Our target is a 2Fe-2S iron-sulfur cluster-binding protein from Flavobacteriaceae.

Here is the target sequence: MKKITIGESSFEFKKGTSMSDLYDFDTVIPFQCLKGRCGRCLVKTNYGDLGEITSKEKKLLKRLGFSIEEHRLLCQCTLEENSEVLPVLI

And here is the starting nanobody, numbered sequentially along its chain: QVKLEESGGGLVQAGGSLRLSCAASGRISLIFFVGWFRQTPGKERELVAAIAWYSPRTHYADSVKGRFTISRDNAKSTVYLQMNSLKPEDTAVYYCAAYDDRSGDIYWGPGTQVTVSS

The predicted pose of the binder on its target:
Amino acid sequence: MKKITIGESSFEFKKGTSMSDLYDFDTVIPFQCLKGRCGRCLVKTNYGDLGEITSKEKKLLKRLGFSIEEHRLLCQCTLEENSEVLPVLI
Amino acid sequence: QVKLEESGGGLVQAGGSLRLSCAASGRISLIFFVGWFRQTPGKERELVAAIAWYSPRTHYADSVKGRFTISRDNAKSTVYLQMNSLKPEDTAVYYCAAYDDRSGDIYWGPGTQVTVSS
């Protein structure tokens, strides 16, 4: 099991679990499209491994001006290692 | 649609301060966040600061952290950028932009020039 920490809350999933599964949990992340299109799941990464950035994720982050070195769209992530993220604009 | 109008740009000496304003009108309920971007000739626009429309959360580029402050006055539908400790490299055209996450549209203001002399 790997841990994802979002602000003050933590959740455990198997390695490789899609972070879109967090939609069904009480988190501060206002998931909407789950497809990397709306940007509501924008987070800043503190540490961990959230899998490879997708091309559509990269395109939206660049379009909105957020660096891909520090930011992800959580719905496009997979939990590969214990990780921590922080909400950005919610 | 959303209409944005910037004001407050100008010429200032290094170390000085300016305050930019971005007045929003029209369908402002569409706005998810407002960002200030800047652009110098020959370079891509870069995000400087952003503020959520419906929460107090803010974001800053590393190059401006501690010097710039973004804020919002809900009653006036206006976003501000307070720029302190200005440097010549802050010289740019500054644009405000409003992002509608439902449509994916970005509404841009016409821009305001900020020039910081050394």
């Amino acid at each position: 099991m790997k841990k994802i920490t979002i602000g003050e809350s933590s959740f455990e999933f198997k390695k490789g679990t899609s972070m879109s599964d967090l939609y069904d949990f009480d988190t501060v992340i206002p998931f909407q499209c789950l497809k990397g299109r709306c940007g509501r799941c924008l987070v800043k990464t503190n540490y961990g491994d959230l899998g490879e950035i997708t091309s559509k994720e990269k395109k939206l982050l660049k379009r909105l001006g957020f660096s891909i070195e520090e930011h992800r769209l959580l719905c496009q992530c997979t939990l590969e290692e214990n990780s921590e993220v922080l909400p950005v604009l919610i | 649609q959303v209409k944005l109008e910037e004001s407050g740009g100008g010429l200032v000496q290094a170390g000085g301060s300016l305050r930019l304003s971005c007045a929003a009108s029209g369908r402002i309920s569409l706005i998810f966040f407002v960002g200030w971007f800047r652009q110098t000739p020959g370079k891509e626009r870069e995000l400087v600061a952003a503020i959520a429309w419906y929460s107090p959360r803010t974001h800053y580029a590393d190059s401006v952290k501690g010097r710039f402050t973004i804020s919002r006055d809900n009653a006036k539908s206006t976003v501000y950028l307070q720029m302190n400790s200005l440097k010549p490299e802050d010289t740019a055209v500054y644009y405000c932009a409003a992002y509608d996450d439902r449509s994916g549209d970005i509404y841009w203001g016409p821009g305001t020039q900020v020039t910081v002399s050394s």

All the structures and binding outcomes we discuss are computational predictions, and none has been measured.

Our first candidate carries the swap G104Y, in the binder's CDR3. Gly104 has no side chain, and its backbone makes a hydrogen bond to the target's Arg63. The swap is predicted to strengthen binding. Tyr104 keeps that bond and lays its side chain against the target's Arg37 and Cys38, while the binder's Asp101 gains a backbone hydrogen bond to the target's Gln32. The likely benefit is that a side chain now covers surface glycine could not reach. We carry Tyr104 forward.

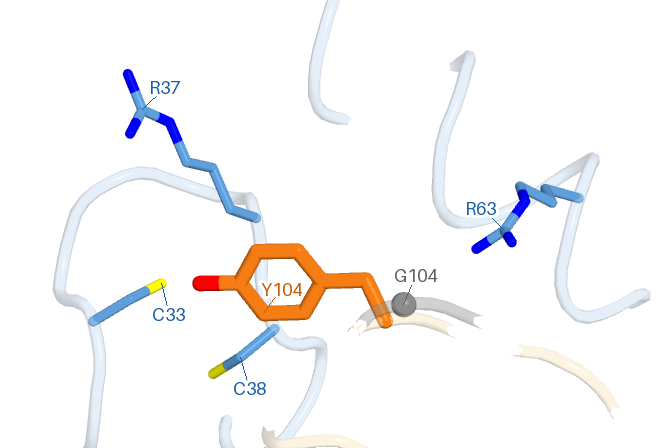
G104Y is shown with the target's Cys33, Arg37, Cys38 and Arg63, with the old residue in gray, the new one in orange and the target in blue. Dashes in these pictures mark polar contacts in a single prediction; the text goes by what most predictions agree on, which may be fewer bonds.

Staying in CDR3, we try D101S. Asp101 rests against the target's Arg40 and forms a salt bridge with it, alongside the backbone bond to Gln32. Predicted affinity is higher than for the best design so far. Ser101 preserves the packing and the backbone bond, and replaces the salt bridge with a hydrogen bond to Arg40. Perhaps a small hydroxyl satisfies the arginine without the cost of stripping water from a carboxylate. Ser101 joins Tyr104 in the design.

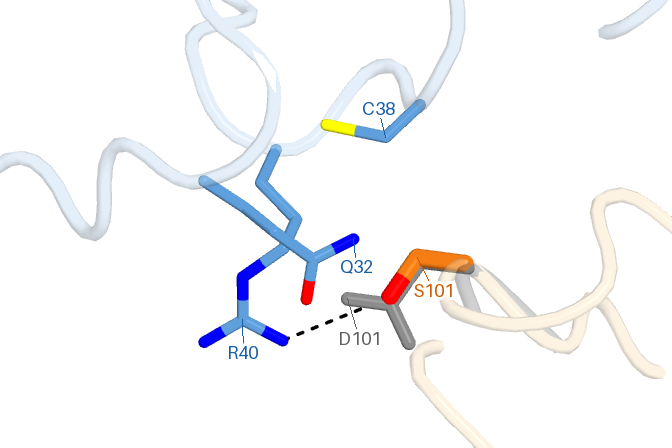
D101S is shown with the target's Gln32, Cys38 and Arg40.

Next comes F32Q, in CDR1, where the binder's Phe32 lies against that same target Arg40. This swap is predicted to weaken binding greatly. The glutamine still touches Arg40, but the binder's Ser101 loses its hydrogen bond to it. An aromatic ring offers arginine a broad, flat face, so Phe32 may hold it in position for the serine. We keep the phenylalanine.

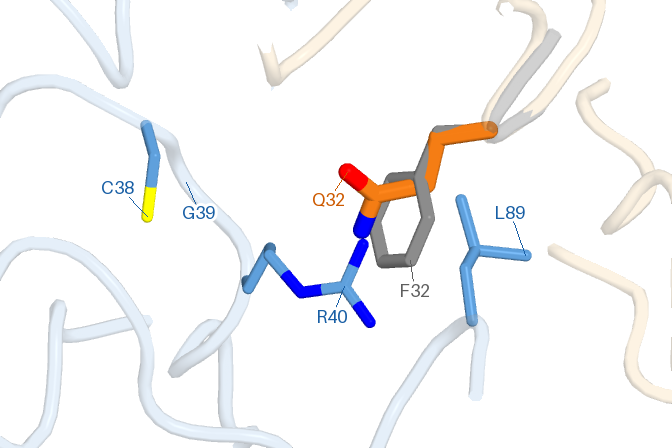
F32Q is shown with the target's Cys38, Gly39, Arg40 and Leu89.

One position along, we have F33L. The binder's Phe33 spans a hydrophobic patch formed by the target's Leu64, Phe66 and Leu89. With leucine, predicted affinity is much lower. Leu33 reaches only Leu89. Elsewhere, the binder's Arg57 loses contact with the target's Pro87, and its Tyr99 gains a hydrogen bond to the target's Arg37 backbone. Being hydrophobic is apparently not enough here, and the ring's reach seems to matter. Phe33 stays.

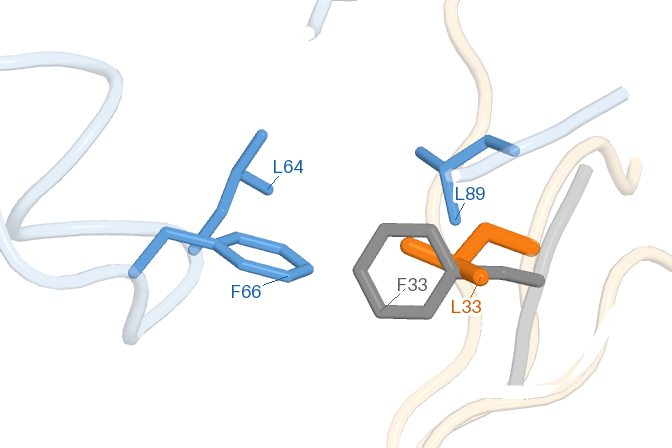
F33L is shown with the target's Leu64, Phe66 and Leu89.

Now to CDR2 and A52E. The binder's Ala52 puts its methyl group against the target's Leu89. Predicted binding is far weaker, and the model cannot settle on a reliable complex, so we have no new contacts to read. A longer, charged side chain plausibly fits badly in a close, nonpolar contact. We stay with alanine.

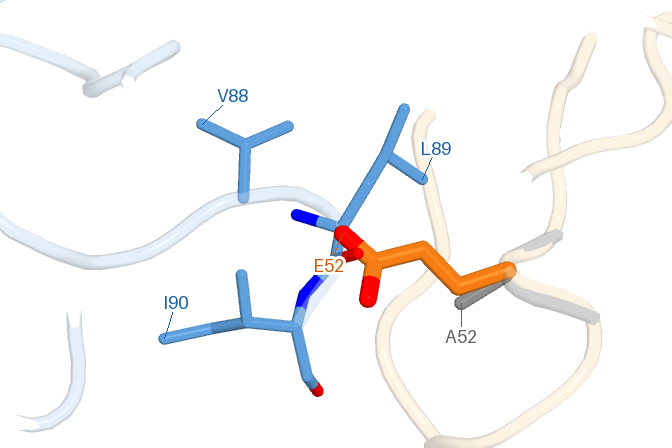
A52E, laid onto the earlier design's pose, is shown with the target's Val88, Leu89 and Ile90.

In the same loop, consider S55I. In the best design so far, Ser55 makes a hydrogen bond to the backbone of the target's last residue, Ile90. Predicted affinity is lower with this swap. Ile55 leans against Ile90, but its side chain cannot make the hydrogen bond. The added hydrophobic contact does not seem to repay that loss, and we retain serine.

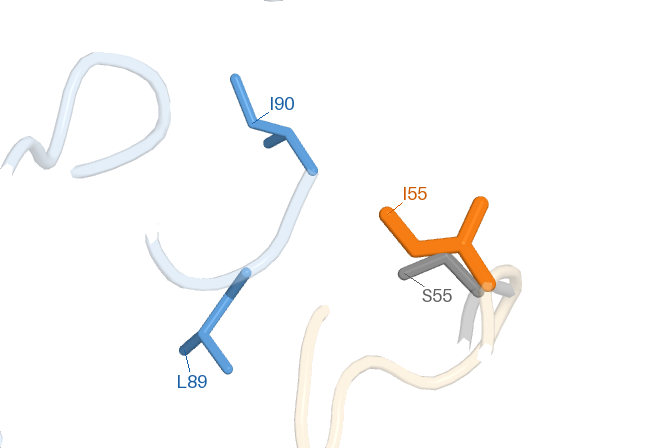
S55I is shown with the target's Leu89 and Ile90.

We return to CDR3 with S101F. Recall that Ser101 touches the target's Arg40, hydrogen bonds to it, and makes a backbone bond to the target's Gln32. Phenylalanine is predicted to weaken binding substantially. It still contacts Arg40, but both hydrogen bonds disappear. Since even the backbone bond goes, the ring may be pushing the loop out of place. Ser101 remains.

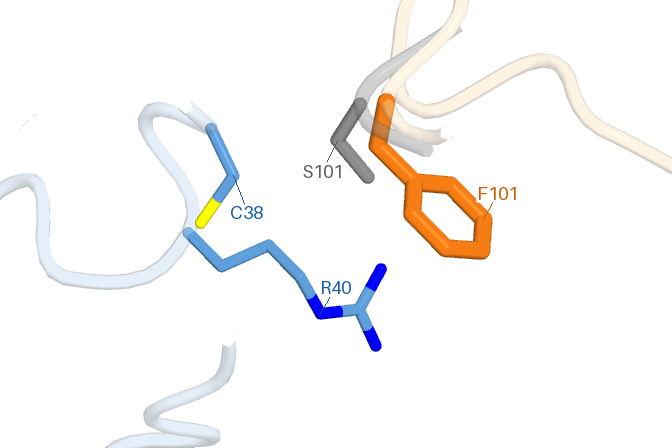
S101F is shown with the target's Cys38 and Arg40.

The next candidate, Y99F, removes a single hydroxyl from CDR3. Tyr99 sits against the target's Cys38 and Leu64 and hydrogen bonds to the Cys38 backbone. The result is a much lower predicted affinity. Phe99 holds on to Leu64 but loses both kinds of contact with Cys38, and a new contact between the binder's Ala50 and the target's Leu89 does not make up for it. The hydroxyl looks like an important anchor, so we keep tyrosine.

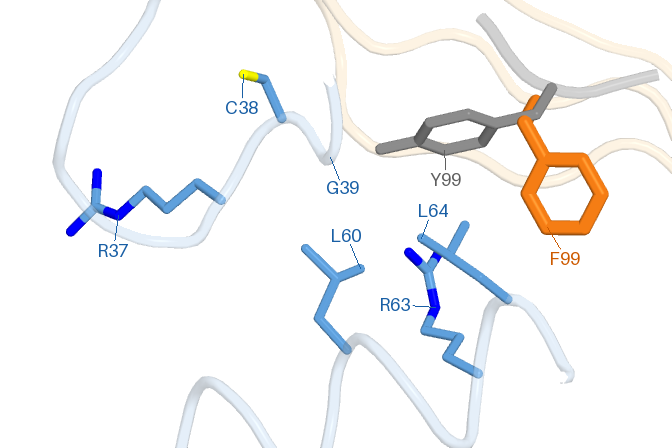
Y99F is shown with the target's Arg37, Cys38, Gly39, Leu60, Arg63 and Leu64.

What about Y104M? The binder's Tyr104 covers the target's Arg37 and Cys38, with its backbone bonded to Arg63. Predicted affinity is essentially unchanged. Met104 makes the same contacts, which suggests that this position needs a side chain large enough to cover the surface, aromatic or otherwise. With no clear gain, we continue with tyrosine.

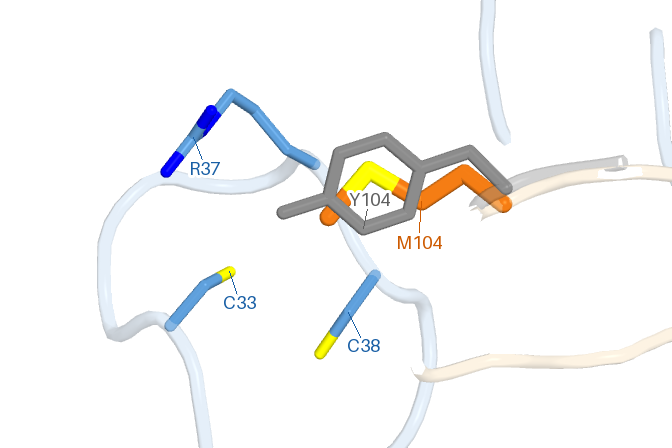
Y104M is shown with the target's Cys33, Arg37 and Cys38.

Next door in CDR3 we try D105S. Asp105 only brushes the target's Arg63. The swap leaves predicted binding about where it was. Ser105 is just as peripheral, so the aspartate's negative charge seems to contribute little, despite the arginine nearby. The best design so far keeps Asp105.

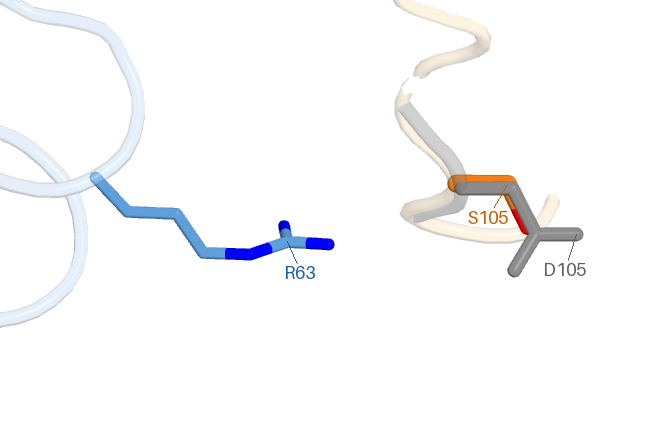
D105S is shown with the target's Arg63.

With S101R, we again replace the binder serine that engages the target's Arg40 and Gln32. Here predicted affinity is far lower, and no dependable binding arrangement emerges. We can infer that a long, positive side chain would both crowd and repel Arg40. Taken with the aspartate and phenylalanine results, this points to a preference for something small and polar, ideally neutral. We hold on to Ser101.

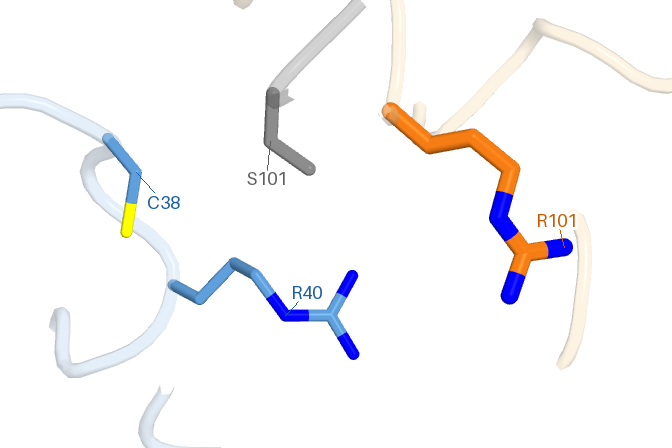
S101R, laid onto the earlier design's pose, is shown with the target's Cys38 and Arg40.

Further along CDR3 is I106R. The binder's Ile106 nestles against the target's Arg63. The swap is predicted to weaken binding severely, and the placement of the binder becomes uncertain. Isoleucine can pack along an arginine without any charge penalty, whereas the swap would probably bring positive charges together. Ile106 is retained.

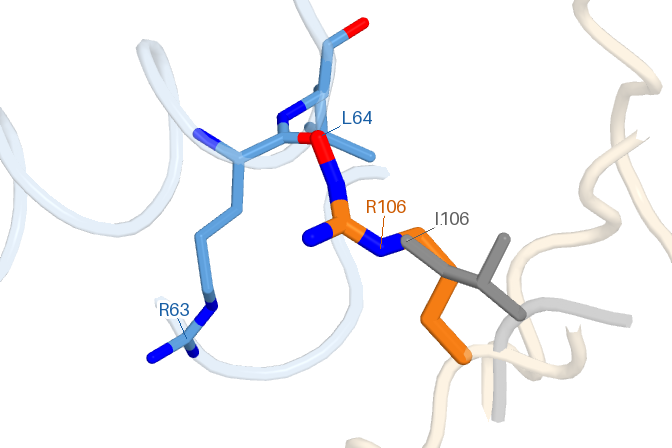
I106R is shown with the target's Arg63 and Leu64.

Back in CDR1, F33N puts a small amide in place of the ring that contacts the target's Leu64, Phe66 and Leu89. Predicted affinity drops a long way. Asn33 touches only Leu89, and the binder's Ser101 no longer packs against the target's Arg40. Leucine and asparagine differ in polarity yet lose the same partners, which suggests that neither is big enough to span the patch. We keep Phe33.

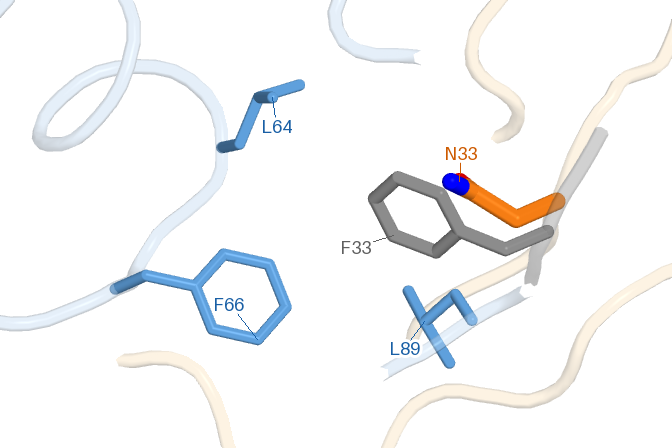
F33N is shown with the target's Leu64, Phe66 and Leu89.

Our next candidate is R57S, in CDR2. In the best design so far, Arg57 lies along the target's Pro87 and Val88. Serine is predicted to strengthen binding. Ser57 gives up those contacts, and instead touches the target's Leu89 and hydrogen bonds to its backbone. The binder's Ala50 also comes into contact with Leu89. A shorter side chain may let this loop settle more snugly against the target's C-terminal end. We carry Ser57 forward with Tyr104 and Ser101.

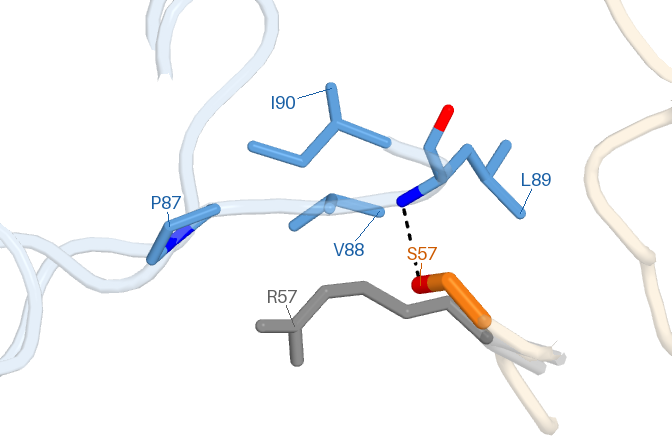
R57S is shown with the target's Pro87, Val88, Leu89 and Ile90.

On this new background we try S55L, replacing the binder serine that bonds to the target's Ile90 backbone. Predicted binding becomes much weaker. Leu55 contacts Ile90 without the hydrogen bond, and its neighbors rearrange. The binder's Ser57 moves its backbone partner from Leu89 to Ile90 and packs there, Ala50 loses Leu89, and His59 picks up the target's Val88. As with isoleucine, hydrophobic bulk seems a poor trade for the hydroxyl, and here it may also shift the loop. Ser55 stays.

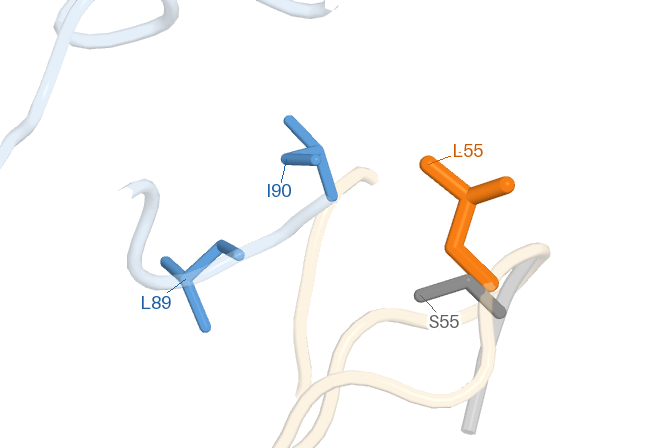
S55L is shown with the target's Leu89 and Ile90.

Now consider Y99R. The binder's Tyr99, you remember, bridges the target's Cys38 and Leu64 and bonds to the Cys38 backbone. With arginine, predicted affinity is far lower, and the model gives no trustworthy complex. Arginine can donate hydrogen bonds, but it lacks the rigid ring and would probably bring positive charge close to the target's Arg37 and Arg63. We leave tyrosine in place.

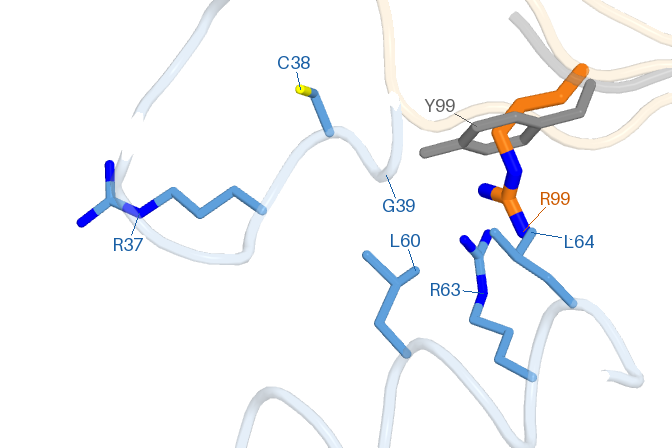
Y99R, laid onto the earlier design's pose, is shown with the target's Arg37, Cys38, Gly39, Leu60, Arg63 and Leu64.

Y99V exchanges that same tyrosine, with its contacts to the target's Cys38 and Leu64, for a short, branched side chain. This swap is also predicted to weaken binding greatly, again with no well-defined arrangement to inspect. Valine has neither the length nor the hydroxyl to bond to Cys38. Together, the replacements suggest that position 99 needs both the ring and its polar tip. Tyr99 remains.

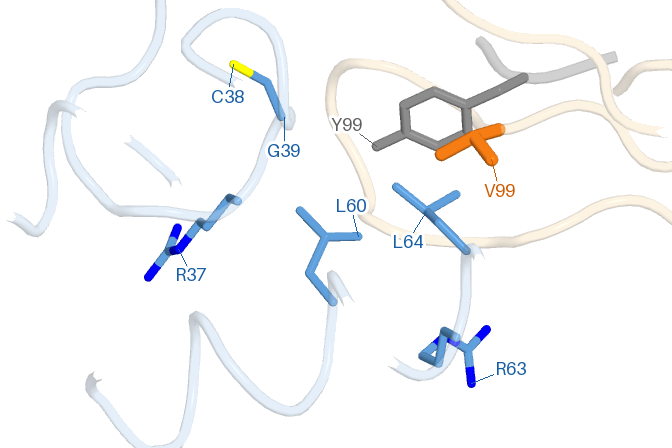
Y99V is shown with the target's Arg37, Cys38, Gly39, Leu60, Arg63 and Leu64.

Then we have R102A, in CDR3, where Arg102 just grazes the target's Gln32. Predicted affinity hardly moves. Ala102 makes similarly little contact, so this side chain probably does little for the interface. We keep the arginine.

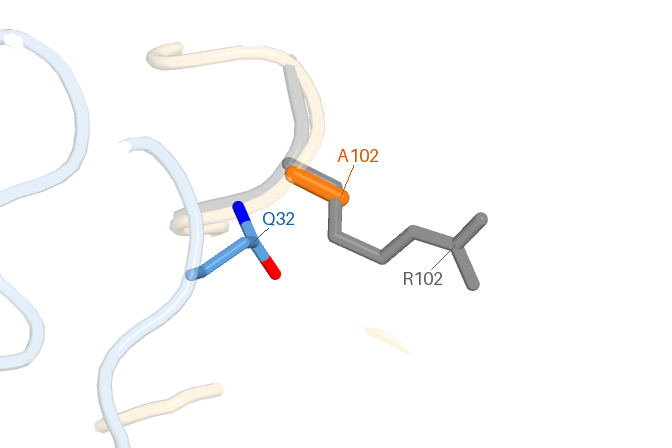
R102A is shown with the target's Gln32.

The best design overall therefore combines G104Y, D101S and R57S. Its modelled interface is confident, and its predicted affinity is much higher than that of the starting nanobody.

Here is its sequence: QVKLEESGGGLVQAGGSLRLSCAASGRISLIFFVGWFRQTPGKERELVAAIAWYSPSTHYADSVKGRFTISRDNAKSTVYLQMNSLKPEDTAVYYCAAYDSRSYDIYWGPGTQVTVSS

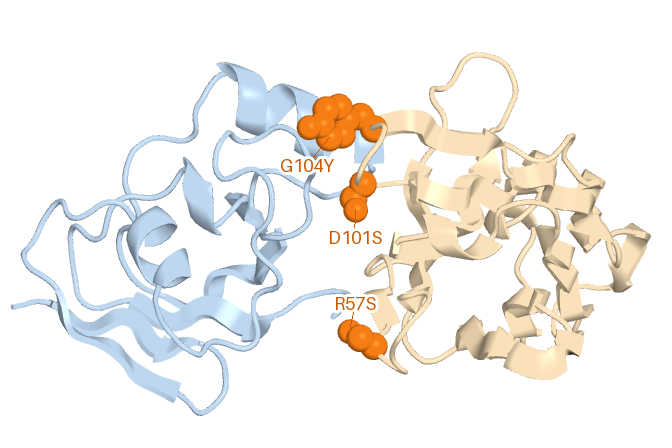
The whole final complex is shown with the target in pale blue, the binder in pale orange and the side chains that differ from the start as orange spheres.

So what does this target want from a binder? On its hydrophobic patch of Leu64, Phe66 and Leu89, the predictions favor a large aromatic ring at binder position 33, with a small alanine at 52 beside Leu89. The binder's Phe37, Leu47, Ala50 and His59 also touch this patch, though they were never varied. At the target's C-terminal end, the predictions favor serines at binder positions 55 and 57, bonding to the backbones of Ile90 and Leu89.

Around the target's Cys38 and its nearby arginines, the favored binder has tyrosine at 99 to bond to the backbone, phenylalanine at 32 and serine at 101 to meet Arg40, and isoleucine at 106 against Arg63. Position 104 does well with a sizable side chain, either tyrosine or methionine, while 102 and 105 tolerate the swaps we tried.

The predictions argue against shrinking the binder's rings at 32, 33 and 99, losing the hydroxyls at 55 and 99, adding bulk at 52 or 101, and placing arginine at 99, 101 or 106, close to the target's own arginines. What they favor is broad nonpolar contact on the hydrophobic patch and well-placed, neutral hydrogen bonding groups around it.